# Refining a minibinder against a TlpA family protein disulfide reductase

The target is a TlpA family protein disulfide reductase from the Bacteroidota/Chlorobiota group. The site of interest is built mostly from loops, with aromatic and aliphatic side chains beside a cluster of charged ones.

Target sequence: MIKPTTASRLNVLSHTFFVPFRSSAGFLLSLILIGSLTSCQNKEASFPGMNDPQAVLGGATFQTLDGEPVRLSDFEGQFVVVDFWETWCSPCMEVFPAMQELEDEYGDNFTMLAVNLGKVDDLETVKEFKENNPYTFAYLIDAKKAYDRFQVPGIPFKVMVGPDGQVLKAEMGSSGRQMDYNKVKTFYEETMN

Starting minibinder, 63 residues: MLTDEEVQEKFNKLSPEQKEKVKEYLGGQYQYLFDKAKNEKDPEKKQRALKFLLEIIEFVAKQ

Here is the predicted structure of the unmutated complex.
């Protein structure tokens, strides 16, 4: 945008315009209309009919295995993977080692939240899983049923969130350990670097 | 109270393509989860498992 450097001269004389050259009002109105059409936060959704993951996560509260509340805002400044799972889900088990590798690799800049649905599993099942597996990421319970509000039918379901709390991607399924690692690493590096 | 026979019946009415979607949404574990629910002795755990299976089946049936 070019600022008029000499418009303050009261130059009724040299200006072919007496009106300050602030903007093309007609163009701004057109841009405003186009801008209104480009407010599409839903482009991050990977499943037809999914509710806006930004809206669902913005209102979500999860719980630790001890019942302490956890909100997404607790992780501002970090890249966050919110991963919805249950112990019977074989492809969920492919995601876990990939996310553990990334959390180990990026330290305090990367957080994996393993949010159990509590549909088939109960709290005792999740505690037992944690005790019998090597993962050190956070195990949480979807006590307030945020998963249901997404309107997706299955798991694994991952939502990747940037350091400013914006949803970057919501994805159903697993493409296998190595591909899940590569995809999330790419999002991390594009976001954090 | 939801029964395993009711869930089986709903699943069986799906087209072959719909059955594959149910399996995909459950990570290939539909039959495993169904058998686990059928054999579950705790009525509360059985109901949770059957309800979850029915949710996926009905979601697919509406598509």
């Amino acid at each position: 945008m070019i600022k008029p450097t000499t418009a303050s001269r009261l130059n009724v004389l040299s200006h072919t315009f007496f009106v300050p050259f602030r903007s093309s009002a007609g163009f701004l109105l057109s841009l405003i209309l186009i801008g209104s059409l480009t407010s599409c936060q839903n482009k991050e959704a990977s499943f037809p009919g999914m509710n806006d993951p930004q809206a669902v996560l913005g209102g979500a509260t999860f719980q630790t295995l001890d019942g302490e509340p956890v909100r997404l805002s607790d992780f501002e400044g970090q890249f966050v993977v919110v991963d919805f799972w249950e112990t019977w889900c074989s492809p969920c088990m492919e995601v876990f080692p990939a996310m553990q590798e990334l959390e180990d690799e990026y330290g305090d800049n990367f957080t994996m939240l393993a949010v159990n649905l509590g549909k088939v599993d109960d709290l005792e099942t999740v505690k037992e899983f944690k005790e019998n597996n090597p993962y050190t990421f956070a195990y949480l319970i979807d006590a307030k049923k945020a998963y249901d509000r997404f309107q997706v039918p299955g798991i694994p379901f991952k939502v990747m969130v940037g350091p400013d709390g914006q949803v970057l991607k919501a994805e159903m399924g697993s493409s296998g350990r190595q591909m899940d690692y590569n995809k999330v690493k790419t999002f991390y590096e594009e976001t954090m670097n | 109270m939801l029964t395993d026979e009711e869930v089986q019946e709903k699943f069986n009415k799906l087209s072959p393509e719909q059955k594959e979607k149910v399996k995909e949404y459950l990570g290939g574990q539909y039959q495993y989860l169904f058998d686990k629910a059928k054999n579950e002795k705790d009525p509360e755990k059985k109901q949770r498992a059957l309800k979850f299976l029915l949710e996926i089946i009905e979601f697919v049936a509406k598509q």

The structures and binding changes described here come from computation, not from experiment. Each variant adds substitutions to the working design, meaning the best one so far.

## Y25H, R48Q, E55W and I56K

Do these substitutions give better affinity than the starting design has?

Prediction: No, far poorer affinity.

The binder's R48 and E55 start out in salt bridges with target D122 and K119, while Y25 and I56 rest against target P153. Removing those charges and putting lysine in a nonpolar contact may both be costly, but the variant has no reliable modelled pose to confirm it.

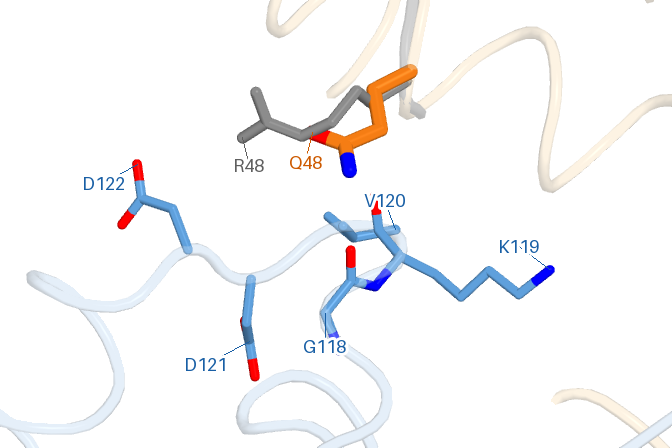
R48Q overlaid on the earlier pose, with the old side chain gray, the new one orange and target residues G118 to D122 blue. Here and below, any dashes link polar atoms that lie close in one sampled model; the text follows the consensus of the predictions, so the two can differ.

## G27Q, R48Y and F52S

Does this set leave binding better or worse?

Prediction: Much worse.

The binder's F52, on helix 4, nestles among target W88, L117, K119 and V120. Serine is probably too small to replace it, and Y48 cannot form arginine's salt bridge. The new contacts are uncertain.

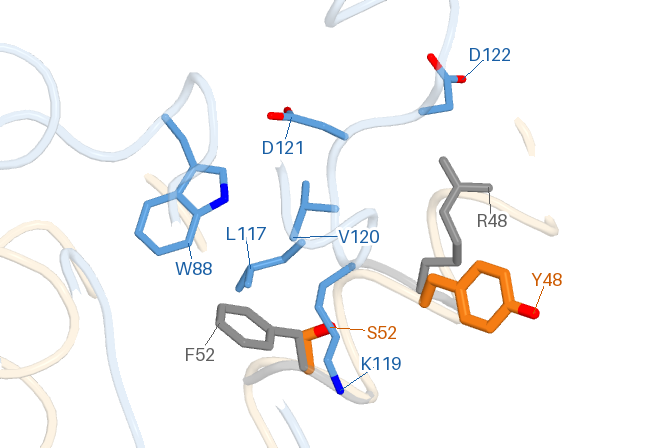
R48Y and F52S overlaid on the earlier pose, near target W88, K119, V120 and D122.

## L33I, F52M and F59Y

Do these changes help or hurt binding?

Prediction: They hurt badly.

The binder's L33 leans on target W88, and F59 on target F47 and P153. Although the substitutions are fairly conservative, no convincing complex emerges, suggesting that shape matters alongside hydrophobicity.

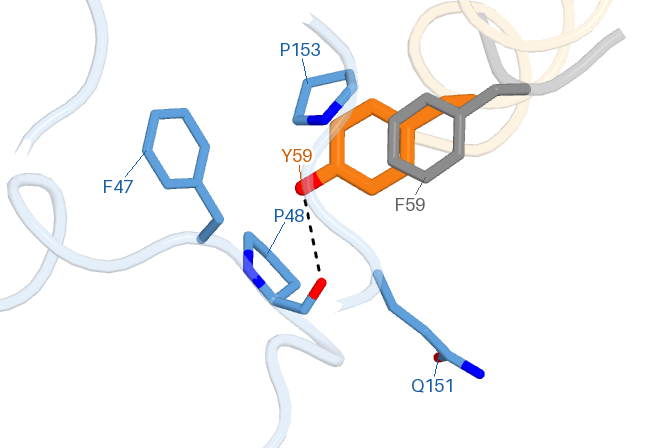
F59Y with target F47, P48, Q151 and P153.

## T3S, L33I, R48Y and F52I

What should we expect from this combination?

Prediction: Binding is likely to be greatly impaired.

The binder's T3 has no lasting contact, so suspicion falls on the other changes. Branched isoleucines may fit target W88 poorly, and R48 loses its charge, though the pose is too uncertain to tell.

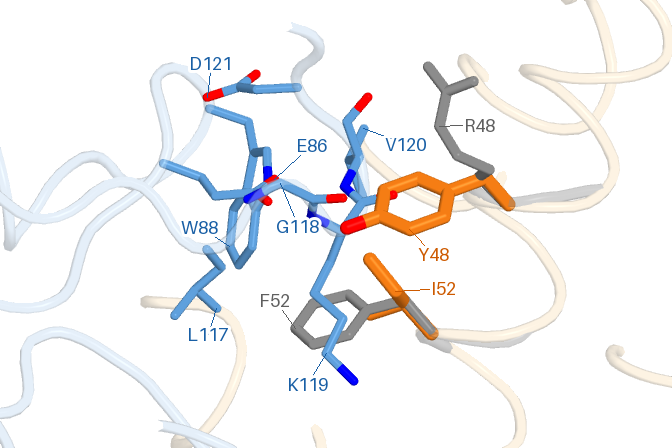
R48Y and F52I overlaid on the earlier pose, near target W88 and L117 to D121.

## L33Y, R48E, F52D and F59M

Would these substitutions mature affinity?

Prediction: No, they erode it sharply.

No dependable pose is found. R48E plausibly turns attraction to target D122 into repulsion, while F52D brings a carboxylate to a largely nonpolar patch.

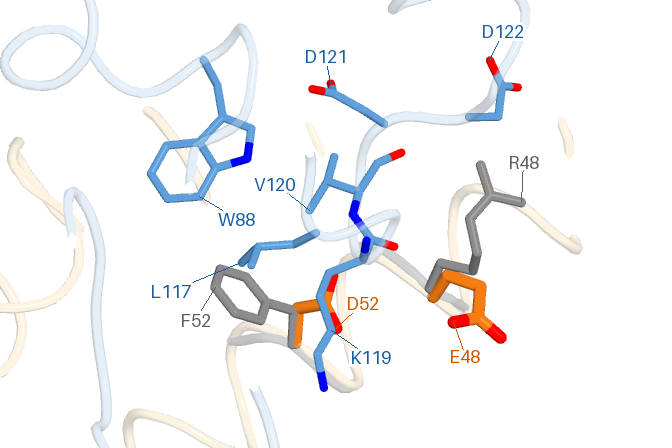
F52D and R48E overlaid on the earlier pose, near target W88, V120 and D122.

## G27V, L33W and R48E

Does this variant have better affinity than the working design?

Prediction: No, much poorer affinity.

The binder's loop residue G27 grazes target P91 and I155. Valine may strain that loop, W33 may crowd target W88, and E48 would face acidic neighbours. The variant cannot be placed with confidence.

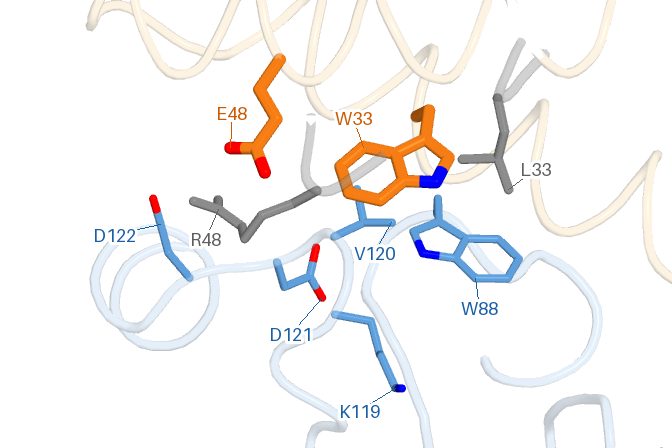
R48E and L33W overlaid on the earlier pose, near target W88, D121 and D122.

## L26I, E55P and F59S

Is binding better or worse with these changes?

Prediction: Far worse.

The binder's L26 touches target W88, and isoleucine changes its shape. Proline cannot pair with target K119 and may kink helix 4, while serine lacks F59's ring. Without a trustworthy pose, all remain suspects.

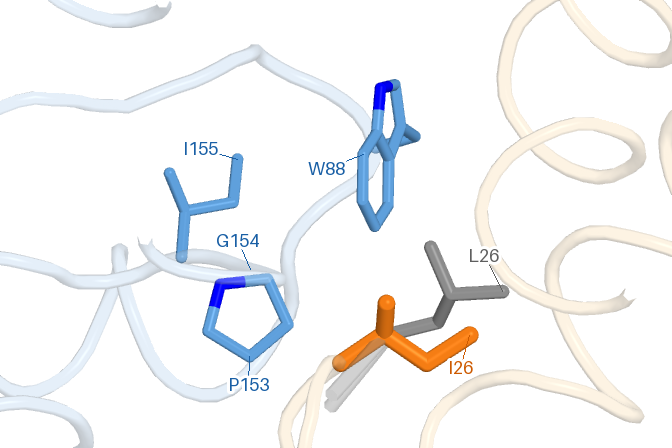
L26I with target W88, P153, G154 and I155.

## Y25M, Q29E, K36R and I56V

Does this set help or hurt?

Prediction: It helps binding.

The binder's E29 keeps glutamine's contact with target W88 and adds a hydrogen bond to target S90, whose hydroxyl suits a carboxylate. M25 gives up target F47 but retains P153 and the backbone hydrogen bond to I155. V56 stays on target P153, and R36 now brushes target W88 and V120.

Meanwhile, the binder's R48 trades its salt bridge for hydrogen bonds to the backbone of target G118 and D121. The added bonds may explain the gain, but no substitution is tested alone. This variant becomes the working design.

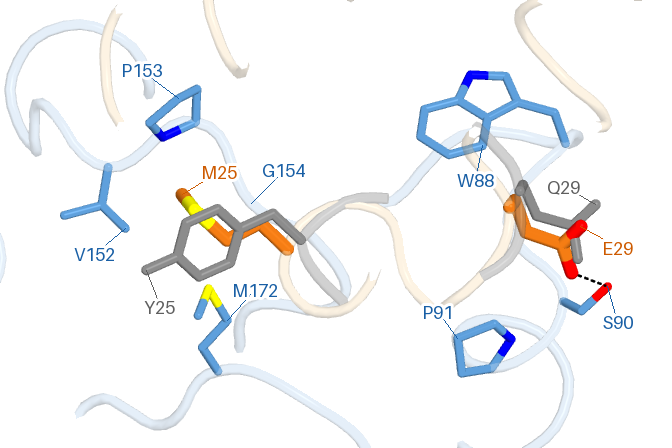
Y25M and Q29E with target W88, S90, P153 and G154.

## L26I, G27M and E29L

How should this variant compare with the new working design?

Prediction: Binding is likely to be much weaker.

Leucine cannot make E29's hydrogen bond to target S90, and the other changes may disturb the binder's loop and its fit against target W88. The modelled placement is unreliable.

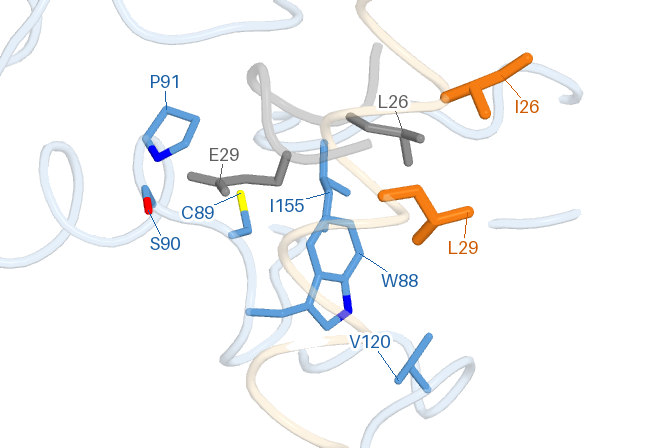
E29L and L26I overlaid on the earlier pose, near target W88, S90 and P91.

## K21L, F52Q and E55Q

Is this an affinity-maturing step?

Prediction: No, affinity falls steeply.

The binder's K21 only skims target F47. Likelier causes are the loss of F52's ring beside target W88 and of E55's salt bridge to target K119, although no clear pose emerges.

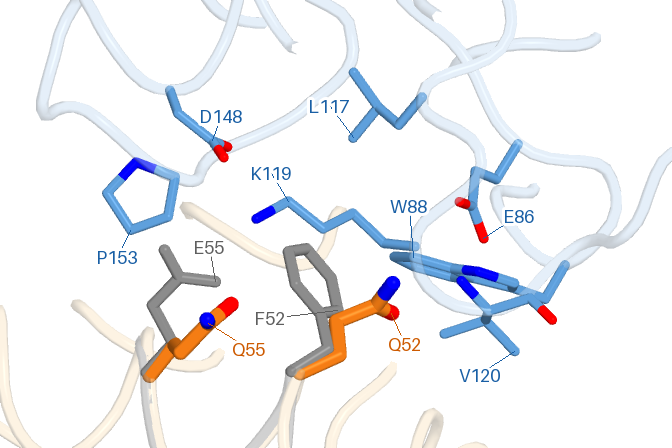
F52Q and E55Q overlaid on the earlier pose, near target W88, K119 and D148.

## P43Q, A49P and F52Y

Do these substitutions improve affinity?

Prediction: Yes, far better affinity.

The binder's Y52 preserves the ring's contacts with target W88, K119 and V120. It also reaches target P153 and hydrogen bonds to its backbone, which phenylalanine's side chain cannot do. P49 sits on target V120 as alanine did, position 43 stays off the interface, and L33 loses a contact with V120.

The tyrosine hydroxyl is a tempting explanation, but its effect is not isolated. All three substitutions enter the working design.

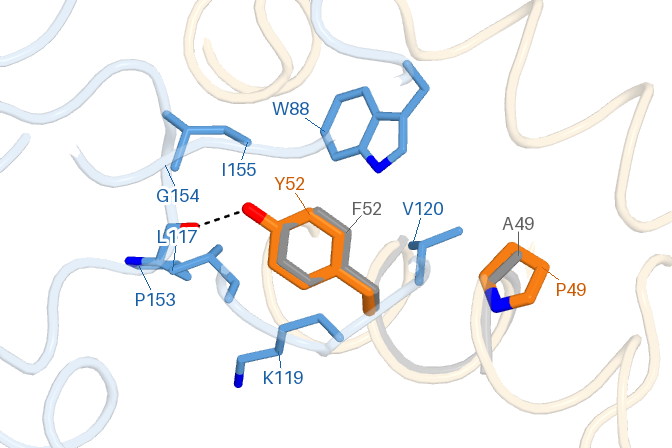
F52Y and A49P with target W88, K119, V120 and P153.

## E29A, R36S and Q63A

Do these changes leave binding better or worse?

Prediction: Much worse.

The binder's A29 still meets target W88 but cannot hydrogen bond to S90, and the light contacts of R36 and Q63 vanish. M25 also loses its backbone bond to target I155, and K21 leaves target F47. The interface appears to loosen broadly, even though L33 regains target V120.

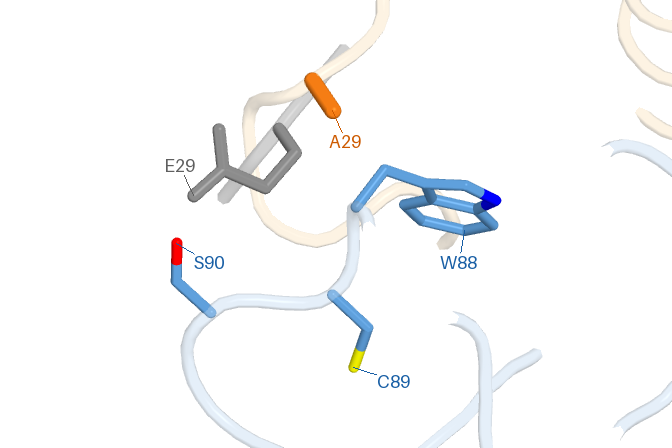
E29A with target W88, C89 and S90.

## L33Y, P49W and F59I

Does this combination help or hurt binding?

Prediction: It hurts severely.

The binder's Y33 keeps target W88, and W49 touches it as well as V120. However, I59 no longer holds target F47, V152 or P153. The binder's K21 and E29 also lose packing, and M25 its backbone bond, apparently outweighing the gains.

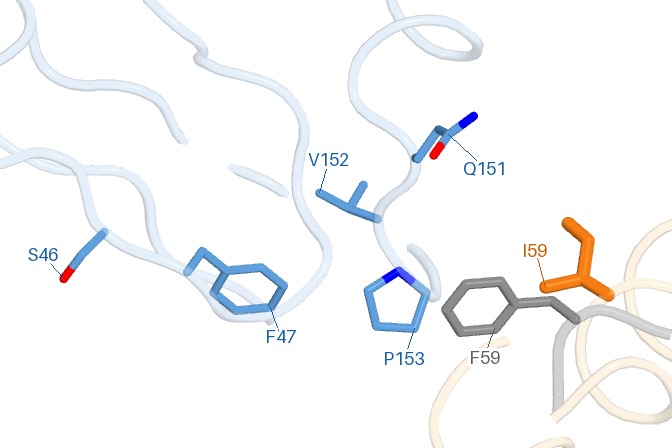
F59I with target F47, V152 and P153.

## E6Q, P49T and K62S

What is the expected effect of this set?

Prediction: Binding is likely to be comparable.

Binder positions 6 and 62 make no stable contact before or after. T49 touches target V120 more lightly than proline does, so proline seems not to be essential. The working design stays unchanged.

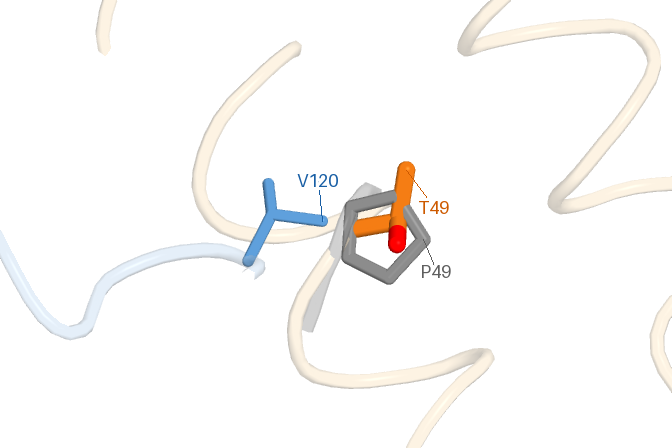
P49T with target V120.

## E24M, R36M, P49Y and F59V

Would this variant count as affinity maturation?

Prediction: No, it erodes affinity heavily.

The binder's Y49 keeps target V120, position 24 remains out of contact, and M36 loses arginine's glancing contacts. V59 seems too short for the patch around target F47. As in the F59I variant, K21's packing and M25's backbone bond also disappear, hinting that F59 steadies this side of the interface.

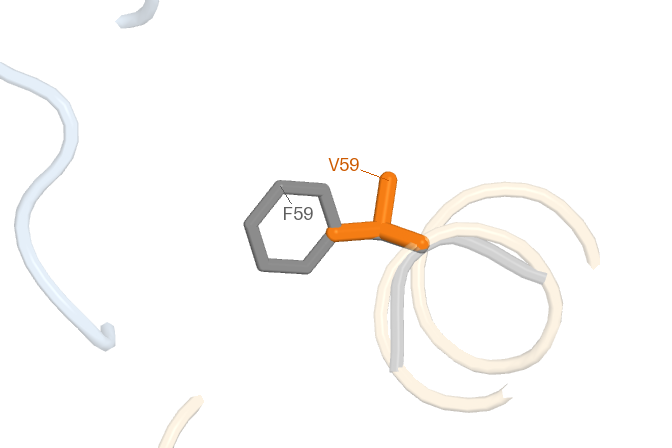
F59V with the old binder overlaid on the new pose and no target residue close enough to draw.

## K21R, L26R, Y32F and L33F

Does this set give better affinity than the working design has?

Prediction: No, far poorer affinity.

The binder's L26, Y32 and L33 gather around target W88, while K21 lies against target F47. Burying a charge at position 26 could be costly, as could extra bulk at 33, but there is no reliable pose to check.

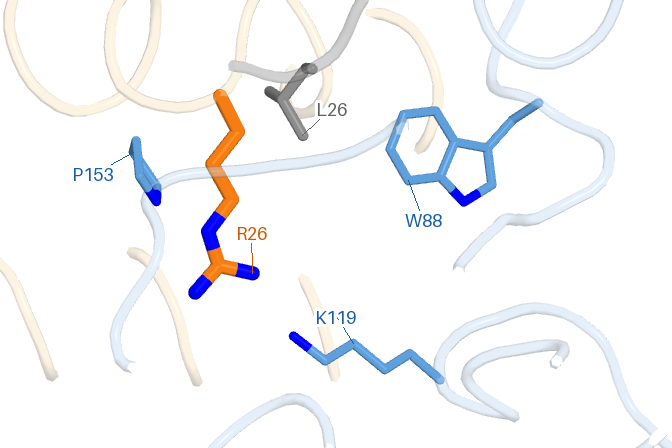
L26R with target W88, K119 and P153.

## The resulting design

The best design carries Y25M, Q29E, K36R and I56V, followed by P43Q, A49P and F52Y. It is predicted to bind far better than the start, with a confidently modelled interface.

Final sequence: MLTDEEVQEKFNKLSPEQKEKVKEMLGGEYQYLFDRAKNEKDQEKKQRPLKYLLEVIEFVAKQ

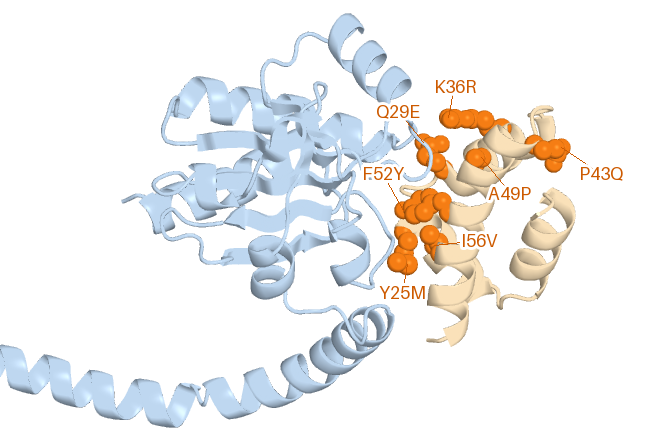
The final complex, with the target pale blue, the binder pale orange and side chains that differ from the start as orange spheres.

## What this target wants

Because substitutions always come in groups, preferences at single positions are inferences. The predictions favor a snug wrap around target W88 from the binder's L26, E29, Y32, L33 and an aromatic ring at 52, with tyrosine also reaching the target backbone. They also favor F59 against target F47, V152 and P153, supported by the binder's nonpolar M25 and V56 and by K21.

Polar contacts frame this core. The binder's E29 pairs with target S90, R48 with the backbone of target G118, V120 and D121, E55 with target K119, and the backbone of M25 with that of target I155. Binder position 49 accepts compact alanine, proline or threonine beside target V120. Bulky rings there appear only alongside the loss of F59, so their own effect is unknown.

The predictions argue against nonaromatic residues at binder position 52, removing the polar groups at 29, 48 or 55, and replacing L26, G27, L33 or F59. Every variant that does so is predicted to bind far worse, even when the swap looks conservative.